# Nanobody design against phosphoribosyl-AMP cyclohydrolase

Target, phosphoribosyl-AMP cyclohydrolase from Lachnospiraceae: MQVSREPLLERHSMKKRLIWQRQLKSMNKSEQKKYRWAELKKLSDGLLPVVVQDNESNQVLMVAYMNEEAWNKTLETGTMTYYSRSRKELWIKGATSGHYQYVKSLYLDCDYDTLLAKVEQVGAACHTGSRSCFFHQVEK

Starting nanobody, numbered sequentially along the chain: QVQLQESGGGLVQAGGSLRLSCAASGSSVSINVVTWYRQAPGKQREWVATMFANGMTAYASSVEGRFTLSRDNAKNTVYLQMNSLKPEDTAVYYCNLLAGSTQYWGQGTQVTVSS

This is the structural model for those sequences.
Amino acid sequence: MQVSREPLLERHSMKKRLIWQRQLKSMNKSEQKKYRWAELKKLSDGLLPVVVQDNESNQVLMVAYMNEEAWNKTLETGTMTYYSRSRKELWIKGATSGHYQYVKSLYLDCDYDTLLAKVEQVGAACHTGSRSCFFHQVEK
Amino acid sequence: QVQLQESGGGLVQAGGSLRLSCAASGSSVSINVVTWYRQAPGKQREWVATMFANGMTAYASSVEGRFTLSRDNAKNTVYLQMNSLKPEDTAVYYCNLLAGSTQYWGQGTQVTVSS
């Protein structure tokens, strides 16, 4: 087994130091991702669409909506809270069924008008008992 | 099992700074979702800030612009940098790690801001 780099000792040491410095810099930069509700582009009714995805499988579980109160509650608790357009009230996902959605990661899309929530889903996301609400196949 | 250790609290004059740490140890549970709360005597526990697994952060309006979350994944530690401290920031600060349905709490660290 041969190392063929010329003059390896000095250049190798410099490269190792630069890589280590970049890794340290990357670690320090990871803490600065925040978004305020006001910065988000809401629908005409003031709501933000949310796509909910299983964190492990990447299965899309459901689509729902948030108002500012639901957004704040979700950030505070780490569990998904939505705004029900039909009931005109907050609903904490799983409060009745125990099928909570524990937030792992949150992403905004490129123009800040849609939230992607990657969650640990307890049980079924759909009120029908299905893991996902997307189970009706559309025929060709 | 998982143990959380807060540190960095203390006495500081108004306008000063402190950095709180929340270090996880004991098992191989990675830092995922960490939330800071605070509780002043006689008051309800108040949410301060959350860091999610992808690094997104959120802050209570009372601390936004003054407090900053960061993390060191190699040390399984999340930091809360608290700048421009005010007497109303005086409280016991707690970190919470949410790992699925399981929550882990630290013992709390006292922050006292004198005028």

Every structure here is predicted, and all statements about binding come from those predictions rather than from measurement.

## 1. T57W

Thr57 in the binder's CDR2 hydrogen-bonds to the backbone of target Lys33, partly through its own backbone. With tryptophan here, the variant scores below the starting design and is dropped. No reliable pose emerges, but the indole may be too bulky to sit against this target loop.

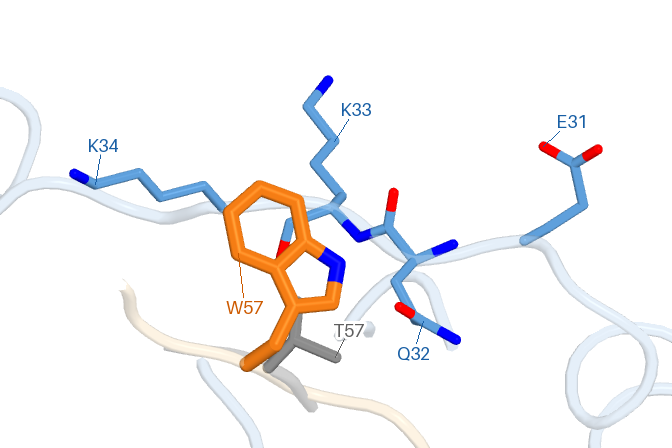
T57W beside target Glu31, Gln32, Lys33 and Lys34, with the old side chain gray, the new one orange and target residues blue. Dashes in these pictures mark polar contacts in a single prediction; the text follows the consensus of the predictions, so the two can differ.

## 2. N32S + L98Y

Binder Asn32 in CDR1 grazes target Lys104, while Leu98 in CDR3 packs against target Gly78 and Tyr102. Predicted binding is weaker, so the starting design stays. Ser32 gains a hydrogen bond to Lys104, and Tyr98 keeps only the Tyr102 contact. Either replacement could be responsible.

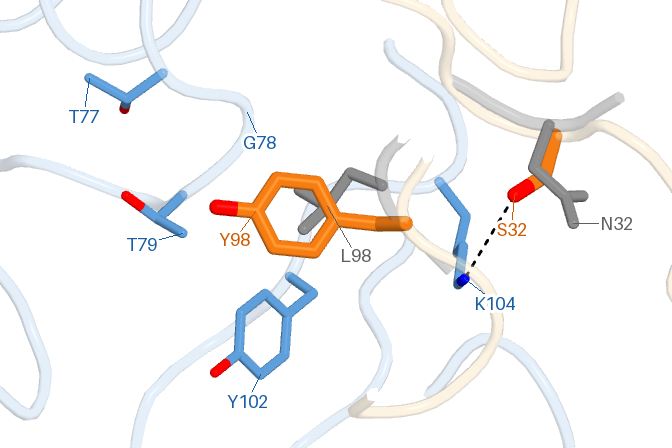
N32S + L98Y, with target Gly78, Tyr102 and Lys104.

## 3. A53H + L98H

Ala53 in CDR2 makes a backbone-to-backbone hydrogen bond with target Lys104, and binder Leu98 rests on target Gly78 and Tyr102. The pair is predicted to be harmful and is set aside. Its placement is uncertain. A ring at 53 might crowd the backbone pairing, though His98 could equally be at fault.

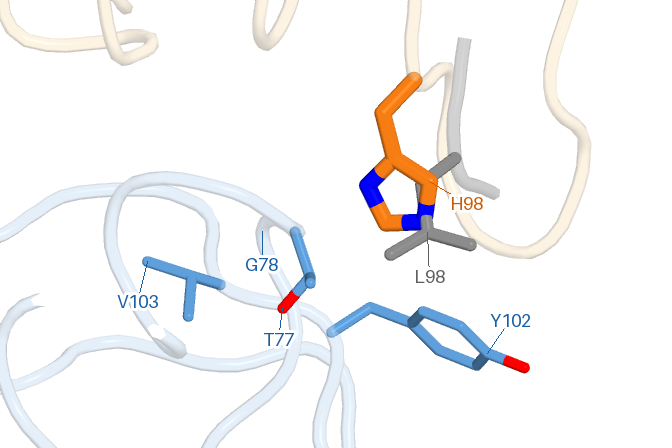
L98H near target Thr77, Gly78, Tyr102 and Val103.

## 4. T57L + L98P

These replacements affect binder Thr57, bonded to the backbone of target Lys33, and binder Leu98, which touches target Gly78 and Tyr102. The variant scores above the starting design and becomes the current lead.

Leu57 keeps the backbone-to-backbone bond and adds packing on target Gln32, while Pro98 only brushes target Lys104. Leucine may supply useful nonpolar surface without tryptophan's bulk, but neither replacement is tested alone.

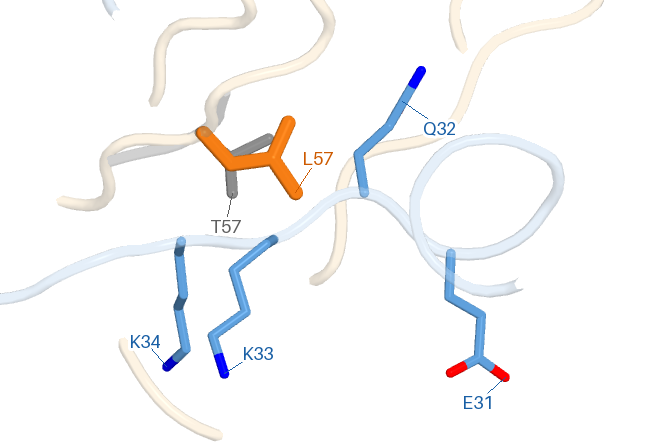
T57L alongside target Glu31, Gln32, Lys33 and Lys34.

## 5. M56F

Met56 in CDR2 lies against Trp71 of a target helix and Leu106 of a target strand. Phenylalanine is predicted to strengthen binding, and it is carried forward.

Phe56 retains both contacts and also reaches target Tyr35 and Leu75. A broad, rigid ring probably fills this aromatic and aliphatic patch better than a flexible methionine does.

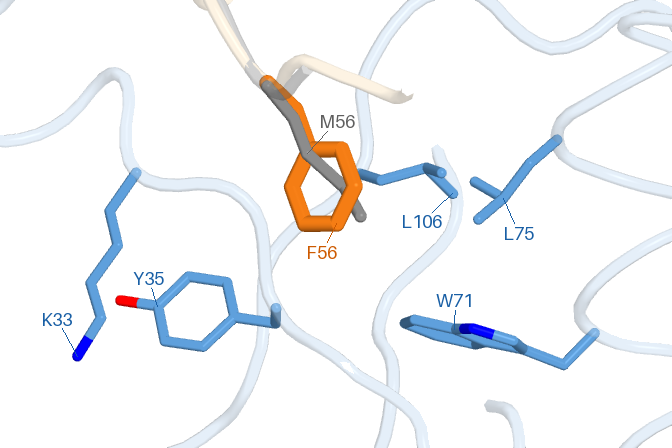
M56F among target Tyr35, Trp71, Leu75 and Leu106.

## 6. N54Y + S101R

Asn54 in CDR2 packs on target Ser105 and Tyr107 and hydrogen-bonds with Ser105 and the Leu106 backbone. Ser101 in CDR3 touches target Tyr102. Predicted binding is much weaker, and the current lead stands.

The model finds no dependable pose. Tyrosine likely cannot reproduce the compact amide's bonding to the strand, although the long, charged Arg101 may also contribute.

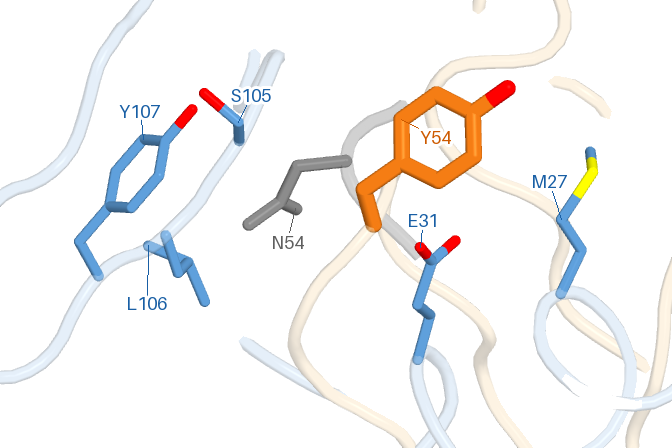
N54Y next to target Ser105, Leu106 and Tyr107.

## 7. A58L

The methyl group of Ala58 in CDR2 sits on target Leu75. Leucine in its place scores far below the current lead and is discarded. The complex cannot be placed with confidence. A plausible reading is that the space against the helix is too tight for a larger side chain, even a hydrophobic one.

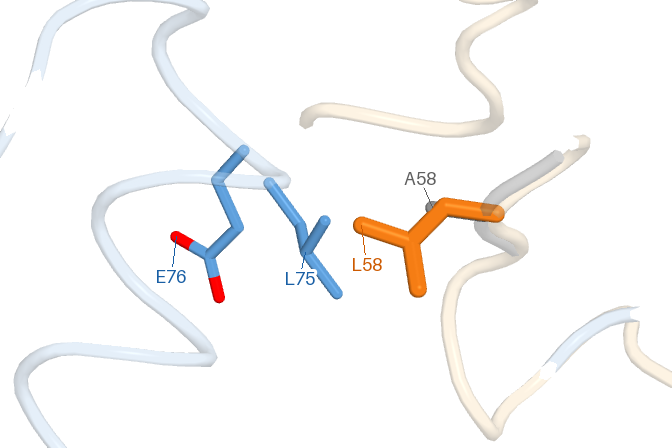
A58L laid onto the earlier design's pose, with target Leu75 and Glu76.

## 8. P98R + S101A

In CDR3, Pro98 has only a glancing contact with target Lys104, and Ser101 packs on target Tyr102. Together the replacements are predicted to be helpful, making this variant the current lead.

Arg98 and Ala101 both pack on Tyr102, whose ring may suit arginine's long chain and flat, charged tip. The pose also shifts. Binder Ser30 and Ile31 gain hydrogen bonds to Lys104, and Ile31 meets target Trp20. Meanwhile, binder Val33 and Phe52 leave Lys104, and Asn54 loses its backbone bond to target Ser105. With so much moving, the gain cannot be assigned to one residue.

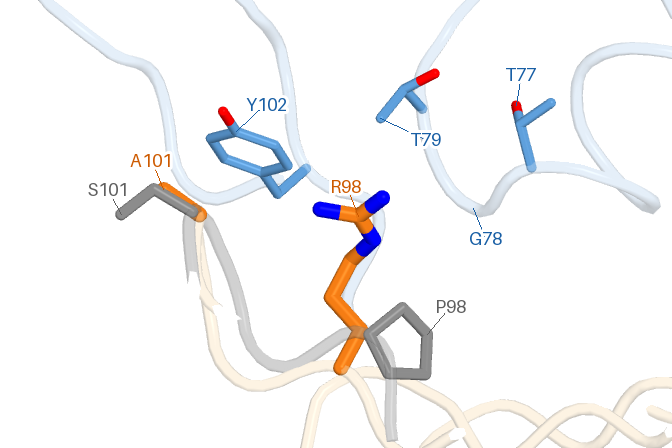
P98R + S101A near target Gly78 and Tyr102, with the old binder laid onto the new pose.

## 9. F52L + A58F

Phe52 in CDR2 spans target Leu75, Gly78, Val103 and Leu106, and binder Ala58 also touches Leu75. This variant is predicted to weaken binding greatly and is not kept.

Leu52 holds on to Leu106 alone, while Phe58 packs on target Tyr35, Trp71 and Leu75. Binder Arg98 reaches Gly78, but Ala53 loses its backbone bond and packing with target Lys104, and Asn54 leaves target Tyr107. Moving the ring from 52 to 58 may pry CDR2 off the strand, consistent with the limited room suggested by A58L.

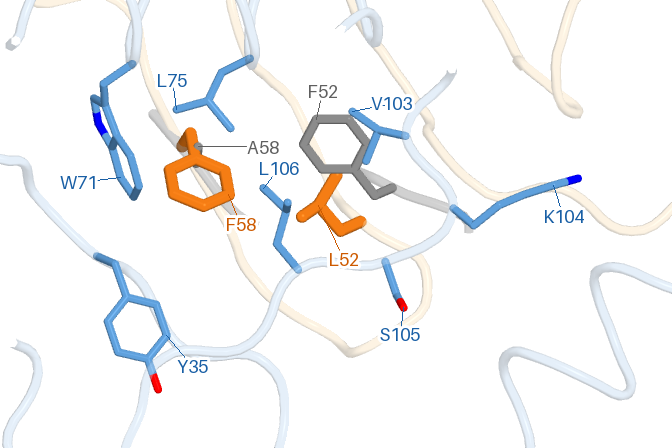
F52L + A58F, with target Tyr35, Trp71, Leu75, Val103 and Leu106.

## 10. S28T

Ser28 in CDR1 hydrogen-bonds to the backbone of target Lys16 and packs on Lys16 and Arg17. Threonine is predicted to be harmless but no improvement, so serine stays. Thr28 only skims target Lys16, Arg17 and Leu18, and binder Asn32 loses a hydrogen bond to target Glu120. These contacts seem to contribute little.

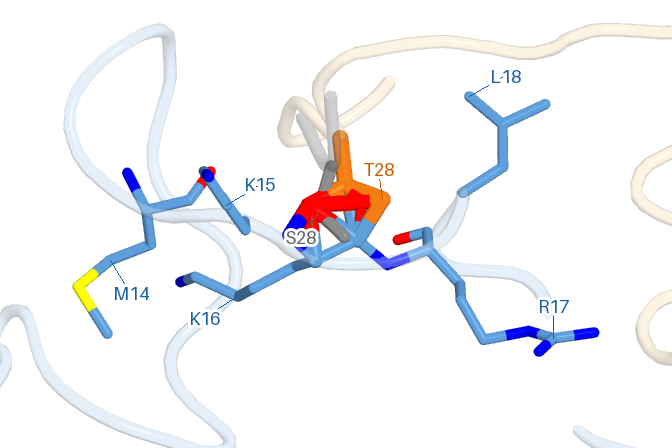
S28T beside target Lys16, Arg17 and Leu18.

## 11. N32E + F52P

In the current lead, binder Asn32 hydrogen-bonds to target Glu120 and the backbones of Tyr102 and Val103, and packs on Val103 and Lys104. Binder Phe52 covers target Leu75, Gly78, Val103 and Leu106. The variant scores far lower and is dropped.

With no trustworthy pose, the cause is open. Proline removes the aromatic ring and may distort CDR2, while Glu32 could be repelled by Glu120.

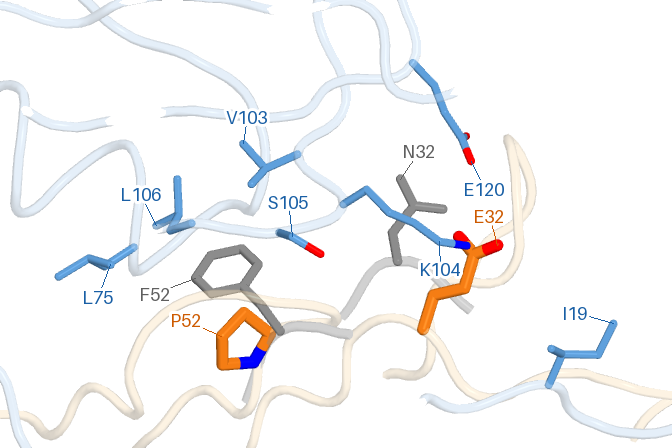
N32E + F52P laid onto the earlier design's pose, with target Leu75, Val103, Leu106 and Glu120.

## 12. I31D + A99Q

Ile31 in CDR1 packs on target Trp20 and bonds through its backbone to target Lys104. Ala99 in CDR3 has no consistent partner. Predicted binding is stronger, and the variant takes over as the current lead.

Asp31 keeps the backbone bond but leaves Trp20, and Gln99 lightly touches target Glu120. The pose shifts again: binder Val33 and Phe52 return to Lys104, and Asn54 regains its backbone bond to target Ser105. Binder Ser30 loses its bond to Lys104, as does Asn32 to target Val103 and Glu120. The new side chains' own contacts explain little, so the benefit may come from reseating the binder on the strand.

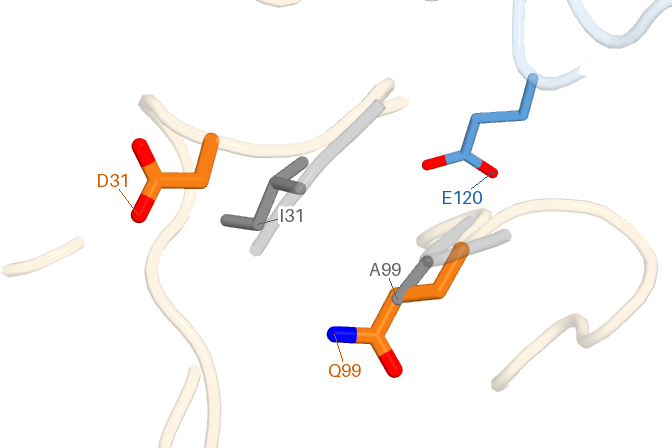
I31D + A99Q with target Glu120, the old binder laid onto the new pose.

## 13. T50D

Thr50 in CDR2 now makes only faint contact with target Leu75. Aspartate is predicted to be very harmful and is not adopted. No convincing pose is found. The carboxylate would probably be partly buried beside nonpolar Leu75 and near acidic target Glu76, so even a light contact can mark a sensitive position.

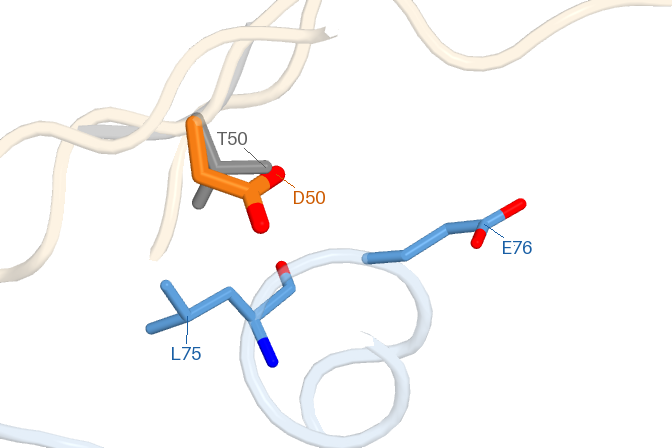
T50D laid onto the earlier design's pose, with target Leu75 and Glu76.

## 14. D31N + G100Y

Binder Asp31 and Gly100 hydrogen-bond through their backbones to target Lys104 and Glu120, respectively. The variant scores level with the current lead, which is retained.

Both bonds survive, and Tyr100 adds packing on Glu120 and target Gln121, plus a hydrogen bond to the Gln121 backbone. The extra contacts bring no net predicted gain. Either both positions are tolerant or the two effects cancel.

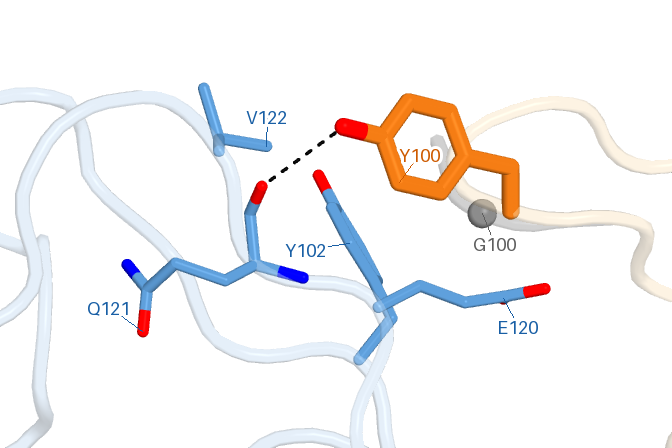
G100Y near target Tyr102, Glu120, Gln121 and Val122.

## 15. F52L

Binder Phe52 now packs on target Leu75, Val103, Lys104 and Leu106. On its own, leucine is predicted to weaken binding, so phenylalanine remains.

Leu52 touches target Val103, Ser105 and Leu106 but no longer Leu75 or Lys104, and binder Ala53 stops packing on Lys104. Binder Tyr37, Thr50 and Arg98 gain hydrogen bonds to the backbones of target Glu76, Leu75 and Thr77, respectively. These apparently do not make up for a ring that bridges helix and strand.

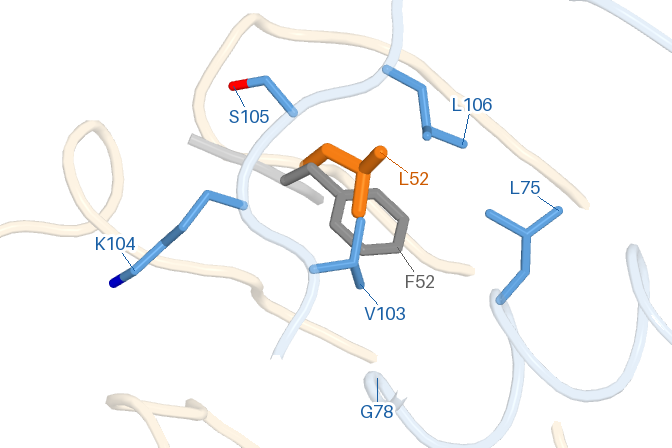
F52L among target Leu75, Val103, Lys104, Ser105 and Leu106.

## Final design

The best design is variant 12, which carries I31D + M56F + T57L + L98R + A99Q + S101A. It scores far above the start, and its interface is predicted with confidence.

Final sequence: QVQLQESGGGLVQAGGSLRLSCAASGSSVSDNVVTWYRQAPGKQREWVATMFANGFLAYASSVEGRFTLSRDNAKNTVYLQMNSLKPEDTAVYYCNLRQGATQYWGQGTQVTVSS

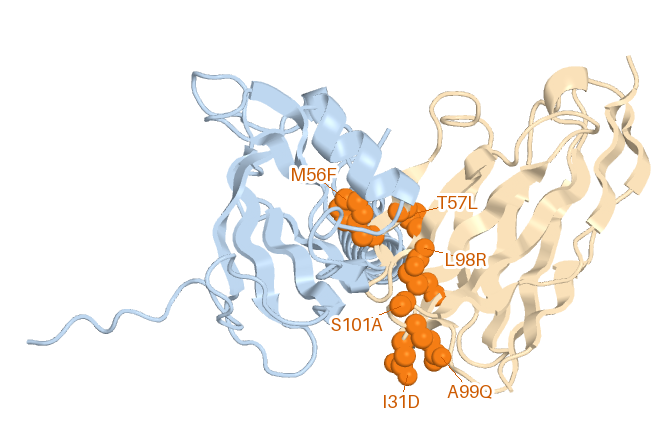
The whole final complex, with the target pale blue, the binder pale orange and side chains that differ from the start as orange spheres.

## What the target wants

The predictions favor an interface carried by CDR2. Aromatic rings at binder positions 52 and 56 cover the hydrophobic surface between the target's helix (Trp71, Leu75) and strand (Val103, Leu106). Only these two positions have single replacements that directly support phenylalanine. Small Ala53 and polar Asn54 hydrogen-bond along that strand, Ala58 fits against Leu75, and a medium-sized Leu57 lies along the target's Gln32 to Lys34 loop.

Around this core, the binder's framework puts Trp47 on the helix and forms salt bridges from Glu64 to target Lys34 and Arg36, and from Arg71 to target Glu31. These framework residues are never varied. Binder Arg98 and Ala101 rest on target Tyr102, while positions 31 and 100 bond through their backbones and, like 28, appear more permissive.

The predictions argue against leucine or proline at 52, larger side chains at 58, tryptophan at 57 and aspartate at 50. Rings at 53 and 54 are also suspect, though they are tried only alongside other replacements.